Q: An arginine on a helix of the target, an antibiotic biosynthesis monooxygenase, hydrogen-bonds to the backbone of both chains of this antibody Fv. What surrounds it?

The target is: MILEIATFDIKEQSQTAFIDAFQEAKLVVSKSKGFIGLEFQHCIEIPTKFVVLIQWETLEDHTIGFRESPLFTQWRAILSPHFQNPPIAEHFEIIDSL

The starting design is: VH: QVQLVQSGAEVKKPGASVKVSCKAFGYTSTGDIMHWVRQAPGQGLEWVGWIILYYGFTRYAQKFQGRVTMTRDTSISTAYMELSRLRSDDTAVYYCARVYRIDQYYFDSWGQGTMVTVSS VL: DIQMTQSPSSVSASVGDRVTIACQASQYIDDILNWYQQRPGKAPQLLIYAASHLHSGVPSRFSGSGSGTDFTLTINSLQPEDFATYYCQQALNGPLTFGGGTKLEIK

Here is the predicted structure of the unmutated complex.
């Protein structure tokens, strides 16, 4: 199980539109093999900053399966009009939990 | 930052095989993808395939399927590309190039290139 | 596979000129297009990523624009070191594909 954290930098005027667009985009990514769940977060301190936390069964389910699929094309088409800068995606494995 | 250093030039006869190495120096991660791109003399860039260094998964361009094998040795941070049944039109400079972030998929580092000459 | 078409295939220009290079994708690639510069006898180097974002250390005379299928690279105030071949590359889907290149010759 791998956690993807994707950080979005959104155009100042596009925050509400991005939140609305995400309602469609989340359904697109949820169809991808190995998708487990997601959480969509808005930064309190930086209104143009959003984060999506996505749990995947494997790293390759995201980096190959989703990334190289028509679903990724749909995901980008829905969300990218709102981007100020390209998103950054990083991957994490669990080291410890309480 | 990473530096990519490739093995030296090779001269081969038709029907032989060549194995080119690409060693990474500096920061690497488990998600790093090494691509191989070739360039025939006076020609443009042609994608050959990729390998995920940590996991060893590969994908090859259809043109090279069945003739190319990409491997790695994670203990020495080195990727390999082997091309078999060489023909004169395989004469090219072979580059390794790294994708650090999969979301943007750009080559932020390139090896210096390895000239492979196939002649009878 | 996504085909990338560059034009022109070559261009001759003087120092100080403005040069524009076009790149067209055969299908939608969003803004996931990169530009590389290759000087004679050297490996390619990243110039621009995500259509319009300059890679670290790239001079501001370079700019990129476009999304969808039509993209441009612009060099304002051409310098002697800009003599090179320029390649666009789509990175939306595998297999990754390059344009045929544009050779820039400085008079």

A: That is target Arg67. Nearby, heavy CDR-H2 covers target Leu59, Glu60 and Ile64, while light Asp30 and Asp31 form salt bridges with target Arg76. Numbering is sequential along each chain, with antibody residues marked heavy or light. All structures and binding effects here come from computation, not measurement.

Q: What does light Gly94→Thr do?

A: It ranks better and becomes the baseline, the design that further mutations build on and are compared with. Glycine at this CDR-L3 position has no steady contact, whereas threonine rests against target Glu68 and hydrogen-bonds to it. Giving that carboxylate a partner probably explains the gain.

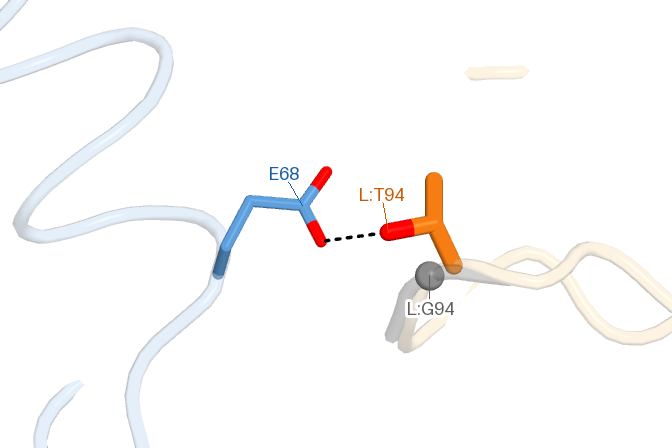
Light Gly94→Thr beside target Glu68, with the old side chain gray, the new one orange and target residues blue. In every panel, a dashed line is a polar contact in that particular model; some don't hold up in repeat predictions, and the text doesn't count them.

Q: And heavy Tyr55→Asp with heavy Ile102→Pro?

A: The pair ranks far worse. In the baseline both residues touch target Leu59, and the isoleucine also meets Thr63. The variant has no reliable pose, so lost nonpolar surface and a proline-constrained CDR-H3 are only possible explanations.

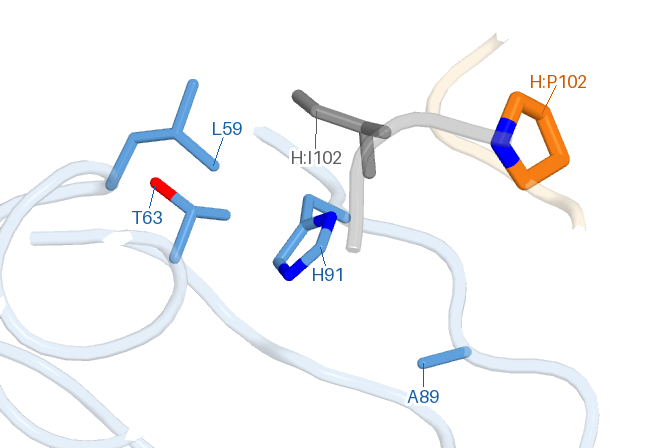
Heavy Ile102→Pro laid onto the earlier pose, with target Leu59, Thr63, Ala89 and His91.

Q: How about heavy Ile102→His and light Asp30→Arg?

A: This step ranks far worse too, and the antibody cannot be placed with confidence. Light Asp30 normally pairs with target Arg76 and hydrogen-bonds to Ser80. An arginine there might repel Arg76, but the more polar histidine near target Leu59 could also be responsible.

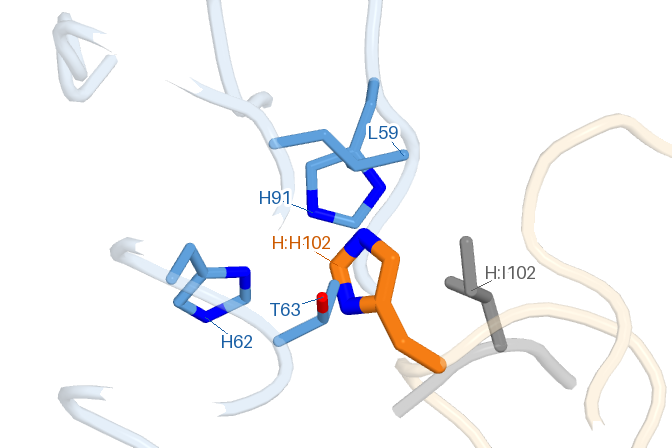
Heavy Ile102→His laid onto the earlier pose, with target Leu59, His62, Thr63 and His91.

Q: What comes of heavy Arg101→Tyr, light Ile32→Leu and light Asn93→Ile?

A: Together they rank far better, and all three enter the baseline. The tyrosine keeps arginine's contact with target Ile88 and adds Glu90. Light Leu32 lies against target Phe72 and Arg76, as isoleucine does, and light Ile93 settles onto target Glu68, which asparagine only grazes. Heavy Tyr54 and Tyr55 also gain hydrogen bonds to target Glu93, while light Tyr28 leaves target Ala77. Closer packing plausibly helps, but no single mutation can take the credit.

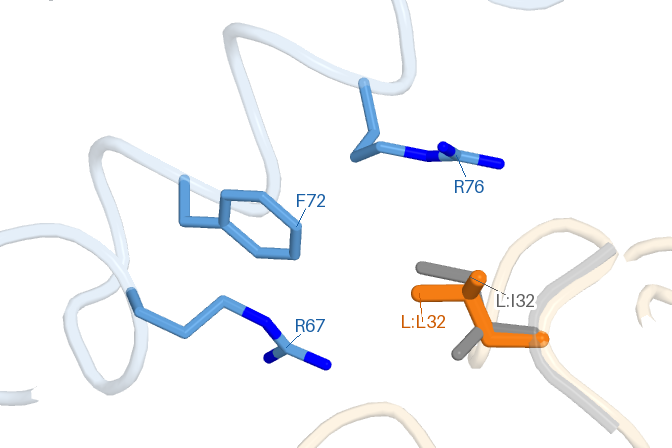
Light Ile32→Leu among target Arg67, Phe72 and Arg76.

Q: What about heavy Ile102→Leu, heavy Tyr105→Ser and light His53→Phe?

A: That combination ranks worse. Heavy Tyr105 lies along target Arg67 and hydrogen-bonds to Glu68, while the small serine hardly reaches Arg67. The leucine loses target Thr63. The phenylalanine, in CDR-L2, stays against target Pro86 but cannot make histidine's hydrogen bonds to target Asn85 and the Gln84 backbone. Any of these losses could matter.

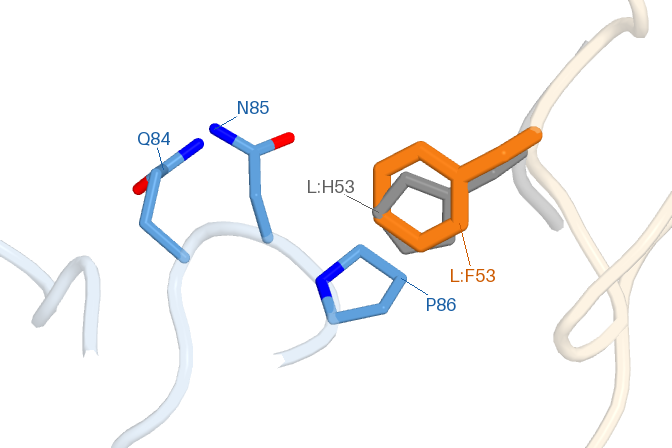
Light His53→Phe beside target Gln84, Asn85 and Pro86.

Q: How do heavy Asp103→Glu and light Asp30→Trp fare?

A: They rank far worse. The glutamate keeps the backbone hydrogen bond to target Arg67 but brings its charge close to target Glu4. Tryptophan spreads over target Thr73, Arg76 and Ala77 and still bonds to Ser80, yet gives up the Arg76 salt bridge. Poorer charge matching at either site may outweigh the added surface.

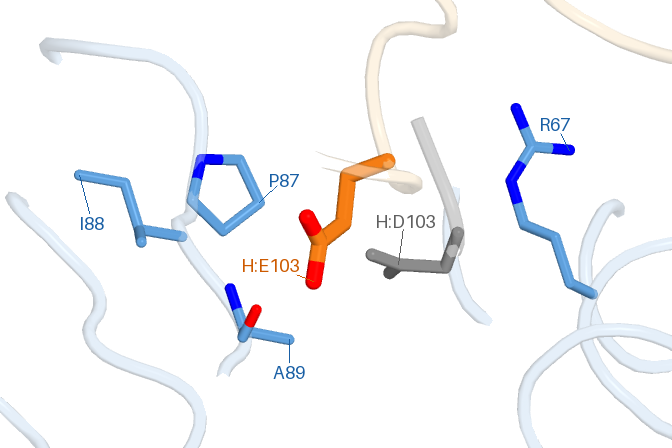
Heavy Asp103→Glu, the old binder laid onto the new pose, with target Arg67, Pro87, Ile88 and Ala89.

Q: And light Thr94→Arg alone?

A: It ranks worse. Arginine forms a salt bridge with target Glu68, but threonine's side-chain and backbone hydrogen bonds to that residue go, and CDR-H2 loses some contact with target Glu93. A short polar side chain seems to fit here better than a long, flexible one, even of complementary charge.

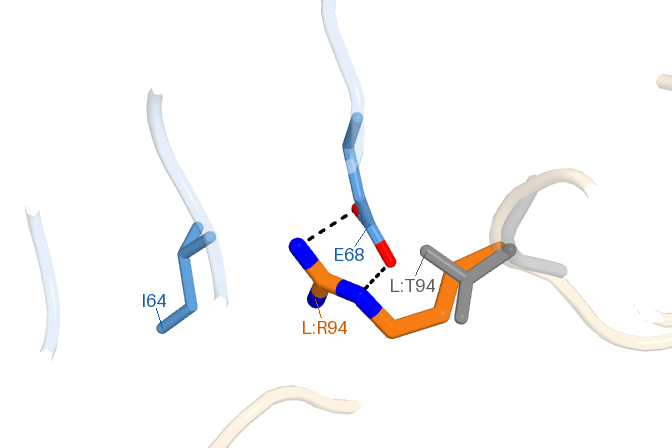
Light Thr94→Arg with target Ile64 and Glu68.

Q: What happens with light Leu92→Phe?

A: The design ranks far worse. Leucine sits against target Phe72 while its backbone hydrogen-bonds to target Arg67. A rigid ring may not fit that arrangement, though without a dependable pose this remains a guess.

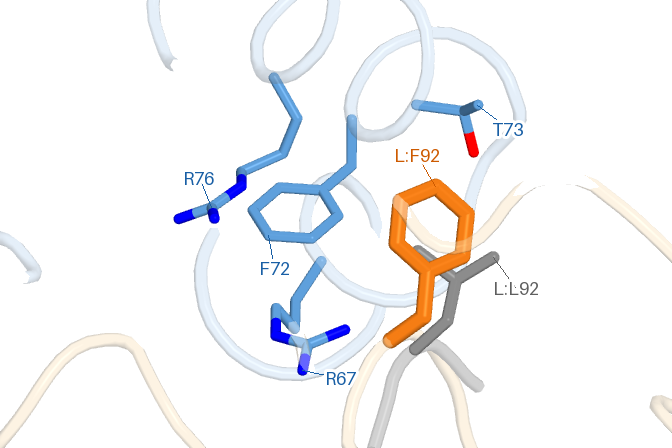
Light Leu92→Phe laid onto the earlier pose, with target Arg67, Phe72, Thr73 and Arg76.

Q: Where does heavy Tyr101→Val with light His53→Leu rank?

A: Worse than the baseline. Valine only brushes target Ile88 and Ala89, where tyrosine covers Ile88 and Glu90. Leucine keeps target Pro86 but drops the hydrogen bonds to Gln84 and Asn85, and light Leu32 slips off target Phe72. Both shorter reach and lost polar contacts may contribute.

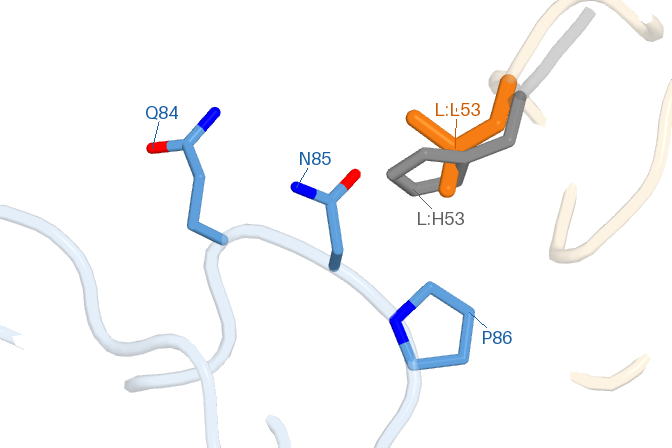
Light His53→Leu next to target Gln84, Asn85 and Pro86.

Q: And light His53→Tyr?

A: The ranking is about level, so histidine stays. Tyrosine keeps the bond to the target Gln84 backbone and the contact with Pro86, and leans on Asn85 instead of hydrogen-bonding to it. Either polar ring apparently suits this loop.

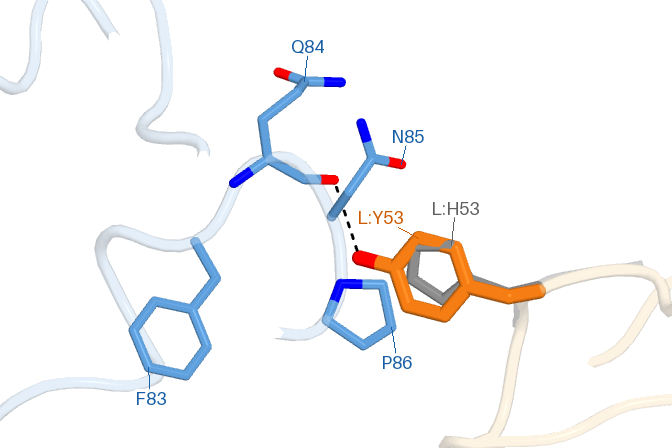
Light His53→Tyr along target Phe83, Gln84, Asn85 and Pro86.

Q: What does light Leu92→Thr do?

A: This mutation ranks worse. The backbone bond to target Arg67 survives, but the contact with target Phe72 disappears. Threonine is probably too short and polar to replace leucine against that ring.

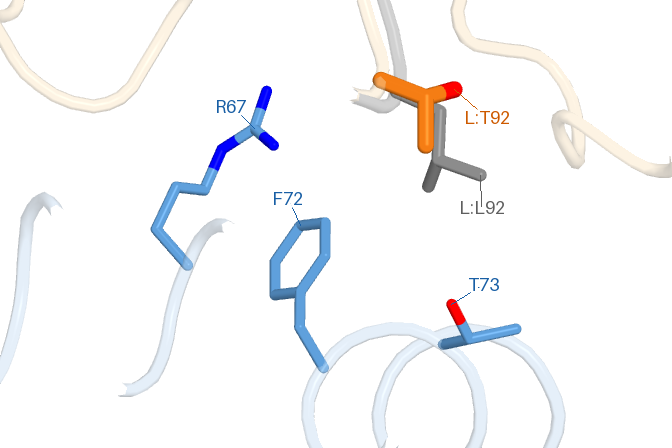
Light Leu92→Thr with target Arg67, Phe72 and Thr73.

Q: How about heavy Ile33→Ser and light Asp31→Glu?

A: They rank better, and both join the baseline. Heavy position 33, in CDR-H1, has no steady target contact either way, and both acids at light 31 pair with target Arg76. CDR-H2 shifts: heavy Ile52, Tyr54 and Tyr55 pick up target Ile64, Leu59 and Glu60 respectively, while heavy Phe57 leaves Glu60 and some contact with target Glu93 goes. These exchanges do not clearly explain the gain.

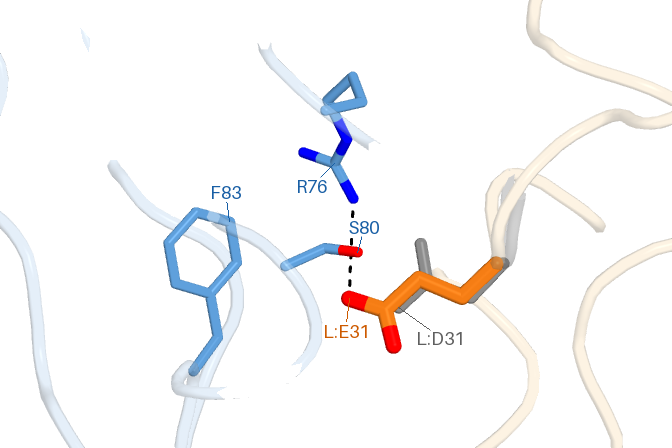
Light Asp31→Glu near target Arg76, Ser80 and Phe83.

Q: What follows from heavy Gln104→Ile with light Leu32→Asp?

A: The result ranks far worse. Isoleucine touches target Ile88 but forfeits glutamine's hydrogen bond to the target Pro87 backbone. Aspartate gains a salt bridge with target Arg76 at the expense of leucine's packing against Phe72 and Arg76. With light Asp30 and Glu31 already there, another acid may be worth less than nonpolar contact, although this step cannot separate the two mutations.

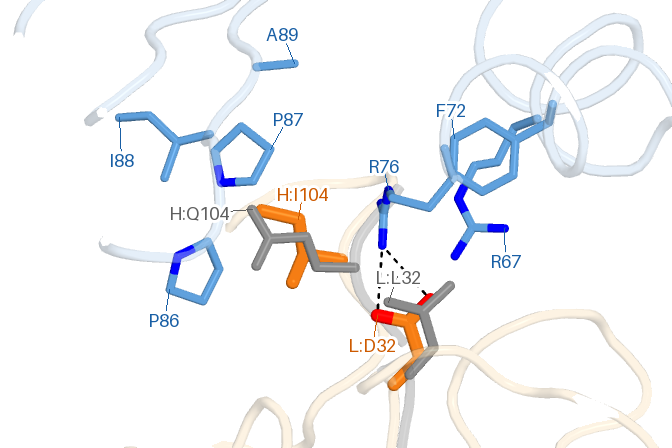
Heavy Gln104→Ile and light Leu32→Asp, with target residues including Phe72, Arg76, Pro87 and Ile88.

Q: And heavy Ile102→Tyr with light His53→Leu?

A: That pairing ranks worse. Isoleucine here touches only target Thr63, while tyrosine also reaches His62, Arg67 and His91 and hydrogen-bonds to His62. However, the leucine again loses the bonds to target Gln84 and Asn85, and heavy Tyr54 and Tyr55 lose theirs to target Glu93 and Thr63. The larger ring's contacts apparently do not compensate.

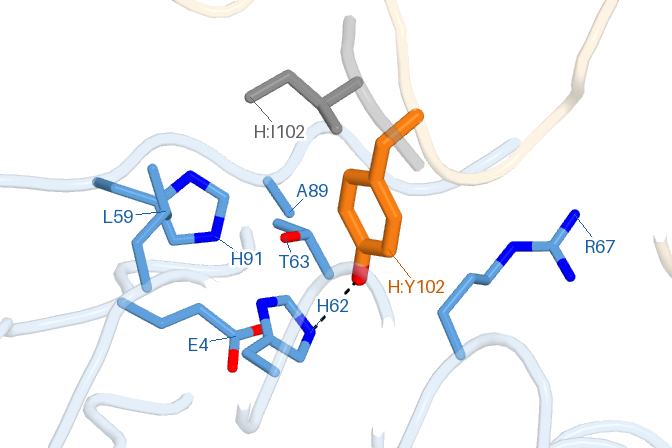
Heavy Ile102→Tyr amid target residues including His62, Thr63, Arg67 and His91.

Q: What of heavy Phe57→Trp, light Tyr28→Phe and light Asp30→Ser?

A: The trio ranks worse. Tryptophan adds target Leu59 and Glu60 to the Ile64 contact, but its neighbours heavy Ile52 and Tyr54 lose their hold. Light Phe28 covers target Thr73 and Ala77 just as tyrosine does. Serine keeps the bond to target Ser80 but has no charge to offer Arg76. The missing salt bridge and crowding in CDR-H2 are both plausible causes.

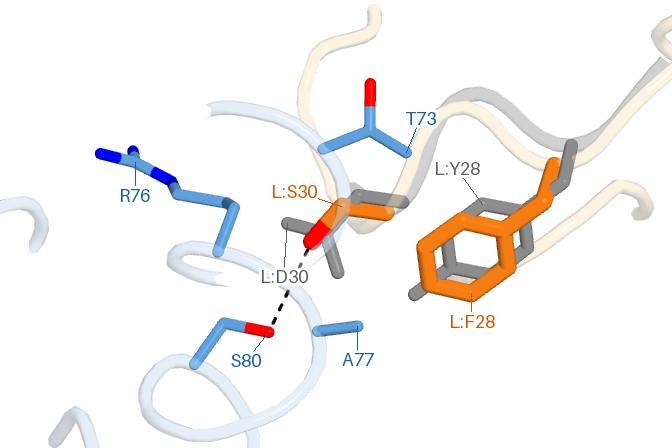
Light Asp30→Ser and Tyr28→Phe with target Thr73, Arg76, Ala77 and Ser80.

Q: How does light Leu92→Tyr compare?

A: It ranks worse. Tyrosine keeps the backbone bond to target Arg67 and adds a hydrogen bond to Thr73, but loses Phe72. Since phenylalanine and threonine also fall short, leucine's particular size and shape seem to matter.

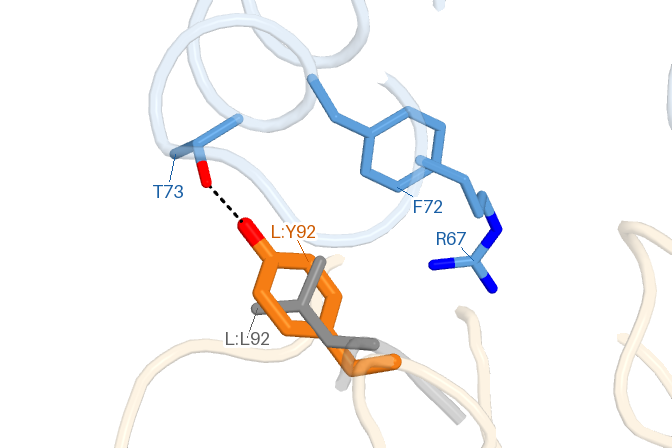
Light Leu92→Tyr beside target Arg67, Phe72 and Thr73.

Q: And heavy Tyr55→Asn, heavy Tyr101→Arg and light His53→Tyr?

A: This step ranks worse. Asparagine hydrogen-bonds to target Glu60 but gives up the ring's packing against Leu59 and Glu60 and its bond to Thr63. Arginine trades target Ile88 for a salt bridge with Glu90. Light Tyr53 again loses the bond to target Asn85, but because it is roughly neutral alone on an earlier baseline, the heavy mutations are the likelier cause.

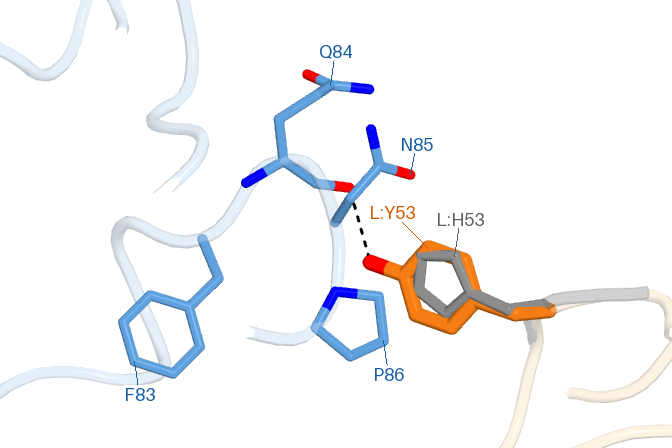
Light His53→Tyr with target Phe83, Gln84, Asn85 and Pro86.

Q: Which design ranks best overall?

A: The one carrying heavy Ile33→Ser and Arg101→Tyr with light Asp31→Glu, Ile32→Leu, Asn93→Ile and Gly94→Thr. It ranks far better than the start, and its interface is predicted with confidence.

Its sequence is: VH: QVQLVQSGAEVKKPGASVKVSCKAFGYTSTGDSMHWVRQAPGQGLEWVGWIILYYGFTRYAQKFQGRVTMTRDTSISTAYMELSRLRSDDTAVYYCARVYYIDQYYFDSWGQGTMVTVSS VL: DIQMTQSPSSVSASVGDRVTIACQASQYIDELLNWYQQRPGKAPQLLIYAASHLHSGVPSRFSGSGSGTDFTLTINSLQPEDFATYYCQQALITPLTFGGGTKLEIK

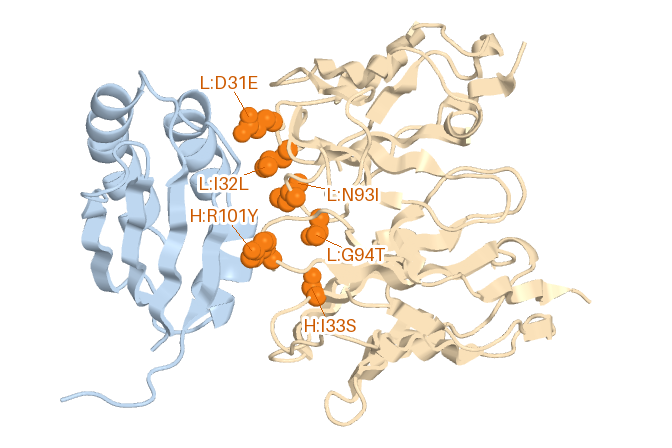
The whole final complex, target pale blue and binder pale orange, with side chains that differ from the start as orange spheres.

Q: So what does this target want from a binder?

A: The predictions favor holding target Arg67 through the backbones of heavy Asp103 and light Ala91 and Leu92, with heavy Tyr105 alongside. The clearest preferences, from single mutations, are leucine at light 92 against target Phe72 and threonine at light 94 hydrogen-bonding to target Glu68. At light 53, facing target Gln84 to Pro86, histidine and tyrosine serve about equally.

Combined mutations give less certain guidance. They favor acids at light 30 and 31 for target Arg76, aliphatic side chains at light 32 and 93, and tyrosines at heavy 55 and 101 over target Leu59 and Ile88. They also favor keeping heavy Ile102 on target Thr63 and heavy Gln104 bonded to the target Pro87 backbone.

The changes to avoid are a ring or a small polar residue at light 92, a longer acid at heavy 103 near target Glu4, and loss of the negative charge at light 30. On this surface, variants that gain a salt bridge while giving up existing packing or hydrogen bonds are consistently predicted to rank worse.